Reading a nanobody interface on a DNA starvation/stationary phase protection protein

The surface this nanobody covers is a largely helical patch on the DNA starvation/stationary phase protection protein of a Planctomycetota bacterium, where aromatic and aliphatic side chains lie beside charged ones. Nothing here is measured: structures and binding effects alike are computational predictions.

Target sequence: MRQQPLDQDLAALLADYQVLYMKLRGYHWTVTGPLFFGLHAKFEELYDEAAEKVDALAERLAARGARPPVTLREQLALARLKEDAGQPSANDMVRNVATDLETLNVSLRALEQAATRAGDAATQNLVQGYADGQEKTIWMLRAFLHG

Starting nanobody: DVQLVESGGGLVQAGGSLRLSCAASGFTISKYPMYWGRQAPGKGREWVSGIYAKHGKIAYASSVKGRFTISRDNAKNTLYLQMNNLKPEDTALYYCVKVRPGALSRNFSDESYGYWGQGTQVTVSS

Residues are numbered sequentially along each chain, not by an antibody scheme, and mutations are always in the binder. In the starting model, binder residues Y35, W47, Y52, F108 and Y113 gather around target F37. Binder L104 and R106 reach target F144, while binder K54 forms a salt bridge with target D48. This design is the initial running best.

1. With Y35S, predicted binding weakens sharply. The CDR1 tyrosine rests against target F37 and hydrogen-bonds to its backbone, whereas the serine variant cannot be placed reliably on the target. Serine keeps a hydroxyl but probably lacks the reach and surface to replace the ring. Y35 stays.

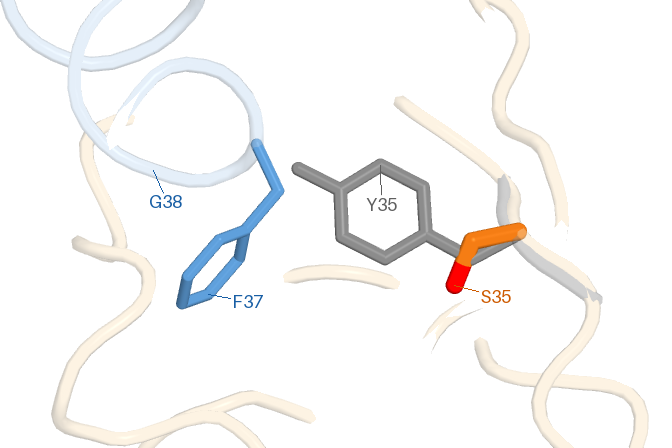
Y35S is overlaid on the earlier pose near target F37 and G38, with the old side chain gray, the new one orange and target residues blue. The close-ups each come from a single predicted structure, whose polar contacts are dashed; some don't hold up in repeat predictions, and the text doesn't count them.

2. Next is Y35I, probably far looser than the running best. Isoleucine offers a hydrophobic partner for target F37, yet no dependable pose emerges. Together with serine, it suggests that neither a hydroxyl nor a greasy side chain alone can stand in for the long, flat tyrosine, which is kept.

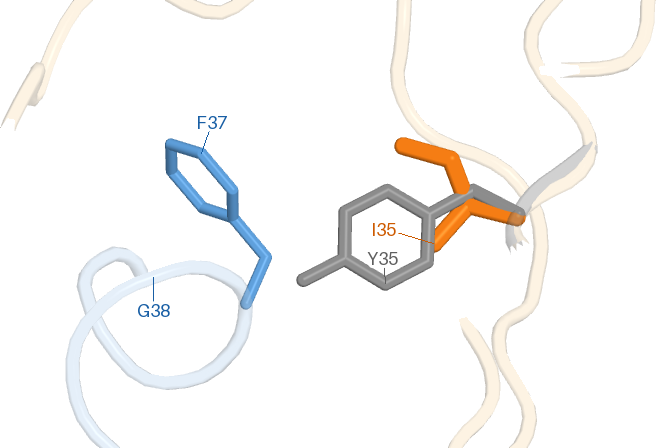
Y35I is overlaid on the earlier pose beside target F37 and G38.

3. The F108V variant is predicted to bind the target much worse. Binder F108, in CDR3, lies against target F37; with valine, the binder's position becomes uncertain. A short, branched side chain plausibly leaves a gap where two rings met, and the mutation is dropped.

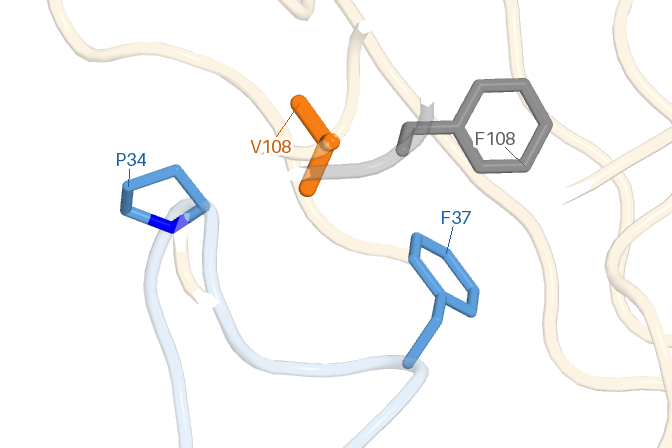
F108V is shown with target P34 and F37.

4. The binder receives F108L/Y113W, and the computed outcome is a steep decline. Both original CDR3 rings touch target F37, and the variant has no convincing pose. Leucine gives up aromaticity while tryptophan adds bulk, so either could be responsible. Neither is kept.

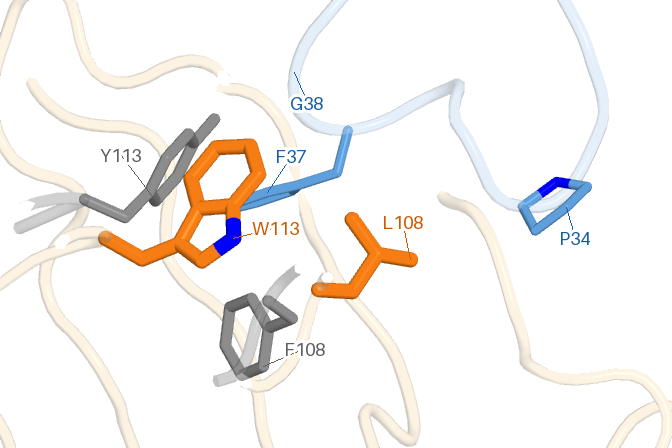
F108L/Y113W is shown with target P34, F37 and G38.

5. Where R106Y is made, predicted affinity falls a long way. The CDR3 arginine lies along target L35, F144 and G147, and hydrogen-bonds to target N91 and the backbone of F144. The variant finds no settled placement, perhaps because a rigid ring cannot copy a flexible chain tipped with several hydrogen-bond donors. R106 stays.

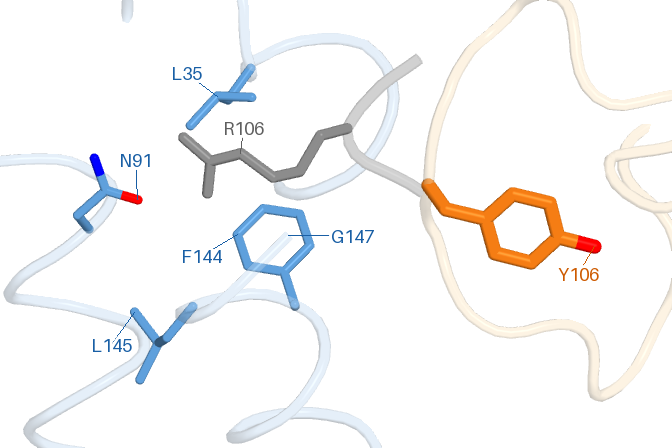
R106Y is overlaid on the earlier pose among target L35, N91, F144, L145 and G147.

6. Comparing P33E/Y35G with the running best gives the running best a large predicted advantage. Binder P33 only grazes target A41, but glycine removes the whole Y35 side chain from target F37, and the pose becomes unreliable. That fits the earlier losses at position 35, although the new glutamate could also contribute. Both are discarded.

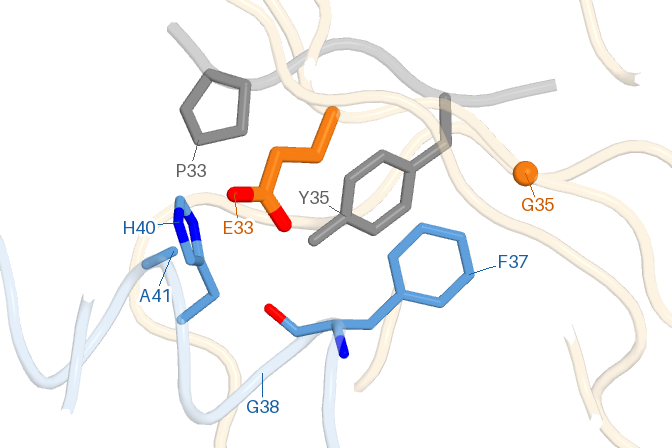
P33E/Y35G is shown with target F37, G38, H40 and A41.

7. With Y52R/F108Y, modelled binding weakens greatly. Binder Y52, in CDR2, contacts target F36, F37, H40 and A41 and hydrogen-bonds to the F37 backbone, while binder F108 also meets F37. The variant yields no trustworthy pose. Arginine may suit this largely nonpolar spot poorly, but the step cannot separate the two mutations, and the pair is dropped.

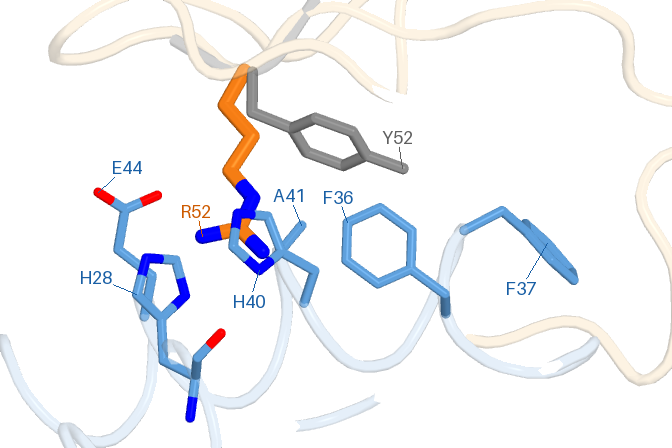
Y52R is overlaid on the earlier pose near target F36, F37, H40 and A41.

8. Then comes A59I/L104P, probably much looser than the running best. Binder A59 touches target F36, and binder L104 nestles among target K42, M140, L141 and F144. The variant's placement is unresolved. Isoleucine might crowd its neighbours, or proline might bend CDR3 while giving up leucine's reach. The starting design remains the running best.

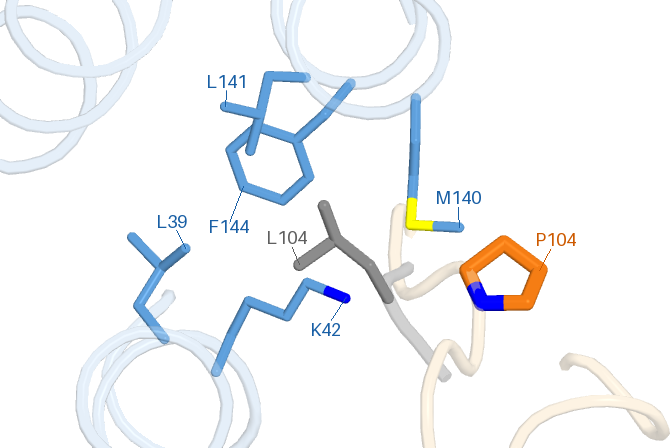
L104P is overlaid on the earlier pose near target K42, M140, L141 and F144.

9. The P33L/Y52F variant is predicted to bind the target better. Where proline skimmed target A41, leucine sits against both A41 and F37. Binder F52 keeps the tyrosine's packing partners but loses its hydrogen bond. Also gone are the hydrogen bonds from binder Y35 to target F37 and binder G102 to target E45, and binder K57's contact with target H40. Added nonpolar packing may outweigh these losses, though neither mutation is tested alone. The pair becomes part of the running best.

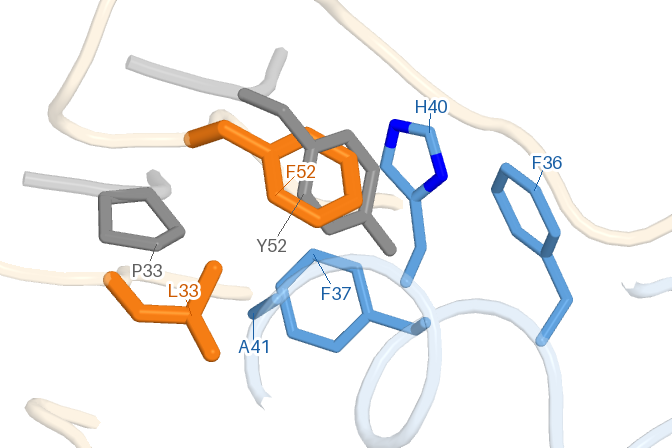
P33L/Y52F is shown with target F36, F37, H40 and A41.

10. The binder receives L104Y, and the predicted result is a severe decline. In the running best, this leucine fits among target G38, L39, K42, M140 and F144; with tyrosine, no reliable complex forms in the model. The site probably accepts a compact hydrophobic group more readily than a long ring with a polar tip. L104 stays.

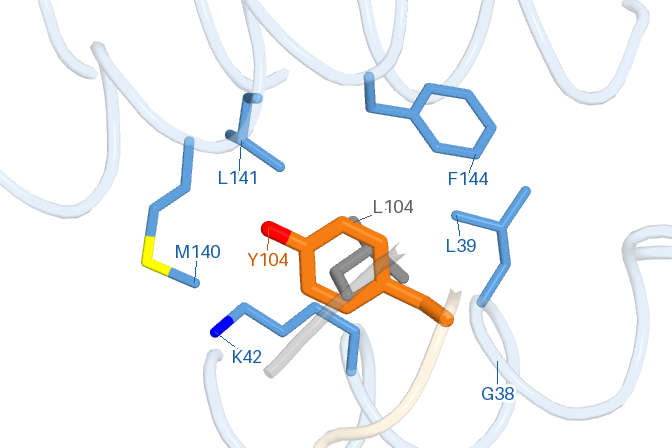
L104Y is shown among target G38, L39, K42, M140, L141 and F144.

11. Where I51V/S105R/F108Y is introduced, predicted affinity climbs substantially. Binder positions 51 and 105 only brush target F37 and F144, respectively, before and after. Binder Y108 keeps the ring contact with target F37 and adds hydrogen bonds to the backbone of target P34, F37 and G38. Its hydroxyl is a plausible source of the gain, but the mutations are not separated, and the same tyrosine fared badly alongside R52 in step 7. All three are carried forward.

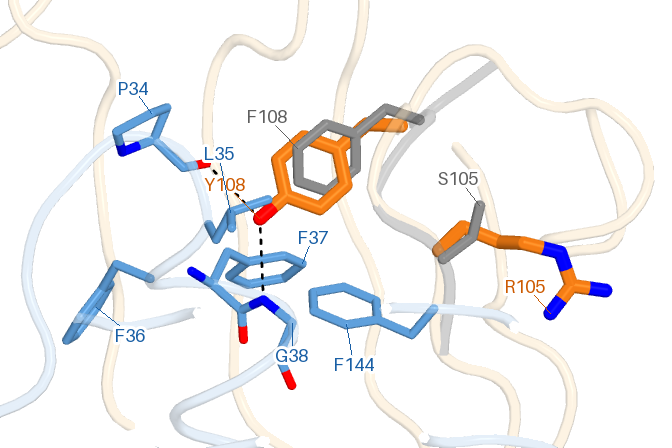
S105R and F108Y are shown with target P34, L35, F36, F37, G38 and F144.

12. Comparing I29F/P101K with the running best gives roughly a tie in predicted binding. Neither position, in CDR1 and CDR3 respectively, holds a lasting target contact before or after. Binder K54 loses its packing against target E44, with little apparent cost. The running best is unchanged.

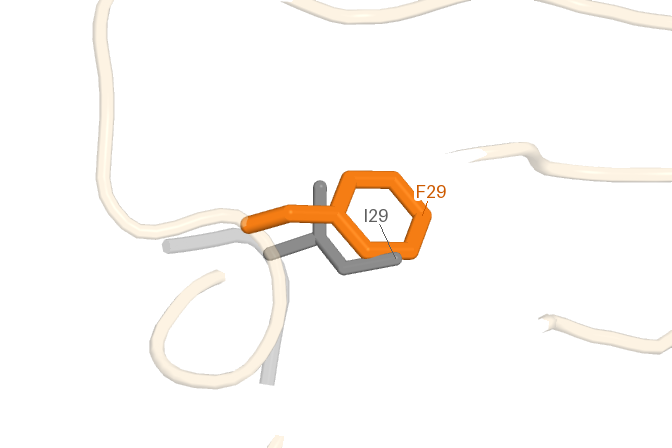
I29F is shown, with no target residue near enough to draw.

13. With A59P/A103G/Y108V, computed binding weakens drastically. The two alanines make only glancing contacts, binder A59 with target F36 and F37 and binder A103 with target K42. Valine removes the ring and hydroxyl of Y108, and the pose is no longer dependable. This echoes step 3, though proline and glycine could also disturb their loops. None is kept.

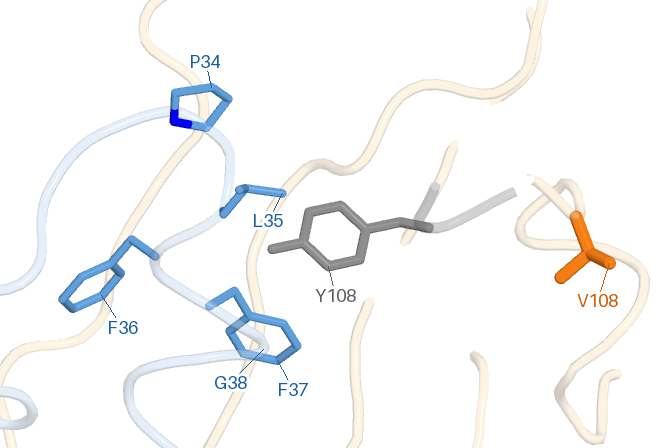
Y108V is overlaid on the earlier pose near target P34, L35, F36, F37 and G38.

14. Next is I58T, probably tighter than the running best. This CDR2 position has no persistent target contact as either isoleucine or threonine, so the contacts do not explain the gain. An indirect effect on the loop is possible. T58 joins the running best.

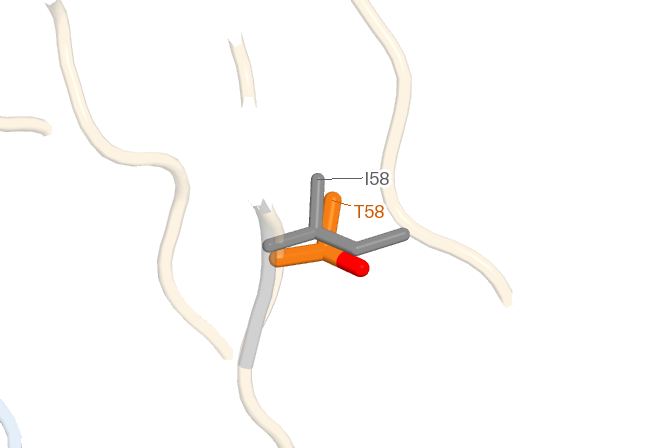
I58T is shown, with no target residue within drawing range.

15. The Y113D variant is expected to bind the target far worse. By now binder Y113 only skims target G38, yet aspartate leaves the complex without a credible pose. So light a contact hardly explains the loss; the ring may support CDR3, or a negative charge may be unwelcome here. Y113 stays.

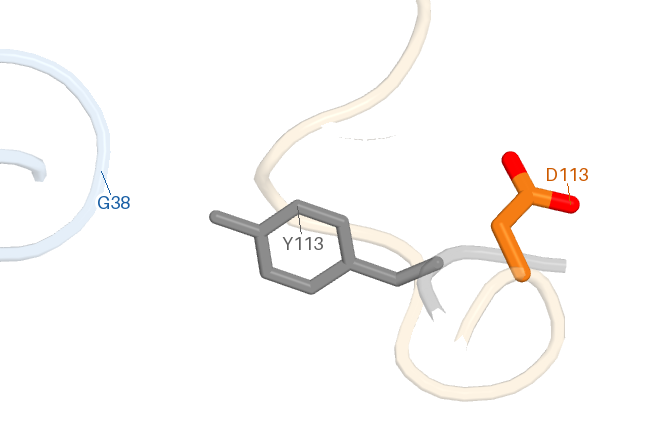
Y113D is overlaid on the earlier pose beside target G38.

16. The binder receives R106Y on the updated running best, and the predicted result is a large decline. The arginine still packs along target L35, F144 and G147 and hydrogen-bonds to target N91 and the F144 backbone. Tyrosine again leaves the pose uncertain, suggesting that gains elsewhere cannot cover for these contacts. R106 is retained.

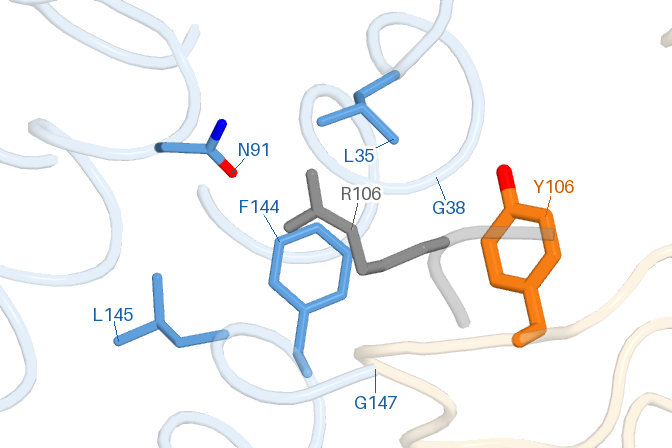
R106Y is overlaid on the earlier pose near target L35, G38, N91, F144, L145 and G147.

17. Where L33N/F52Y/Y108F is made, predicted affinity drops heavily. Asparagine puts a polar group where binder L33 meets target F37 and A41, position 52 regains its hydroxyl, and position 108 loses the one that can bond to the target backbone. No reliable pose results. Since Y52 and F108 both sit in the starting interface, N33 is a suspect, but it is not isolated. All three are discarded.

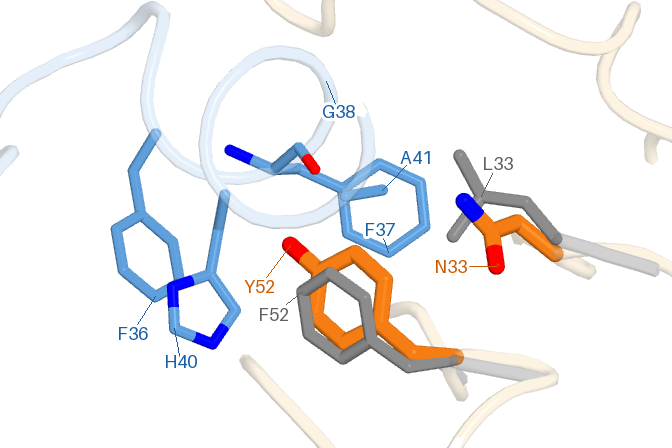
L33N and F52Y are overlaid on the earlier pose near target F36, F37, G38, H40 and A41.

The overall best is the design from step 14, carrying P33L/I51V/Y52F/I58T/S105R/F108Y. It is predicted to bind far better than the start, and its interface is modelled with confidence.

Final nanobody: DVQLVESGGGLVQAGGSLRLSCAASGFTISKYLMYWGRQAPGKGREWVSGVFAKHGKTAYASSVKGRFTISRDNAKNTLYLQMNNLKPEDTALYYCVKVRPGALRRNYSDESYGYWGQGTQVTVSS

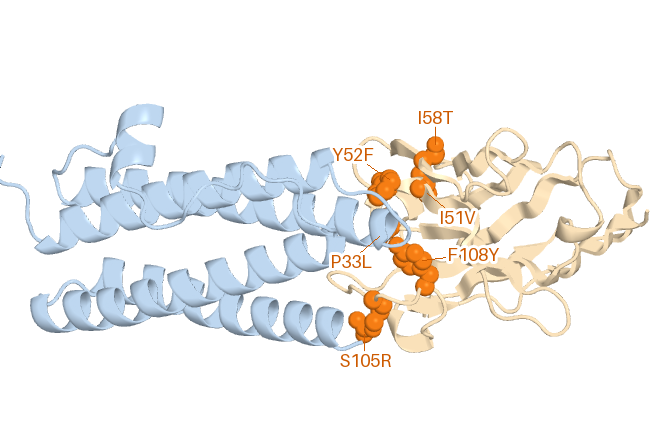
The final complex is shown with the target pale blue, the binder pale orange and side chains that differ from the start as orange spheres.

The predictions favor a binder that encloses target F37 in aromatic and nonpolar side chains: leucine at 33, tyrosine at 35, the framework tryptophan at 47, phenylalanine at 52 and tyrosine at 108, which also bonds to the neighbouring target backbone. Around target F144, they favor a compact hydrophobic leucine at binder position 104 and an arginine at 106 that reaches target N91. Binder K54's salt bridge to target D48 and binder G102's backbone bond to target K42 persist, though neither position is mutated. Threonine is favored at 58 for reasons the contacts leave open.

The predictions argue against small or aliphatic replacements for the rings at binder positions 35 and 108, tyrosine at 104 or 106, and aspartate at 113. Polar or charged residues at 33, arginine at 52 and prolines at 59 or 104 also warrant caution, although each appears only in combination with other mutations.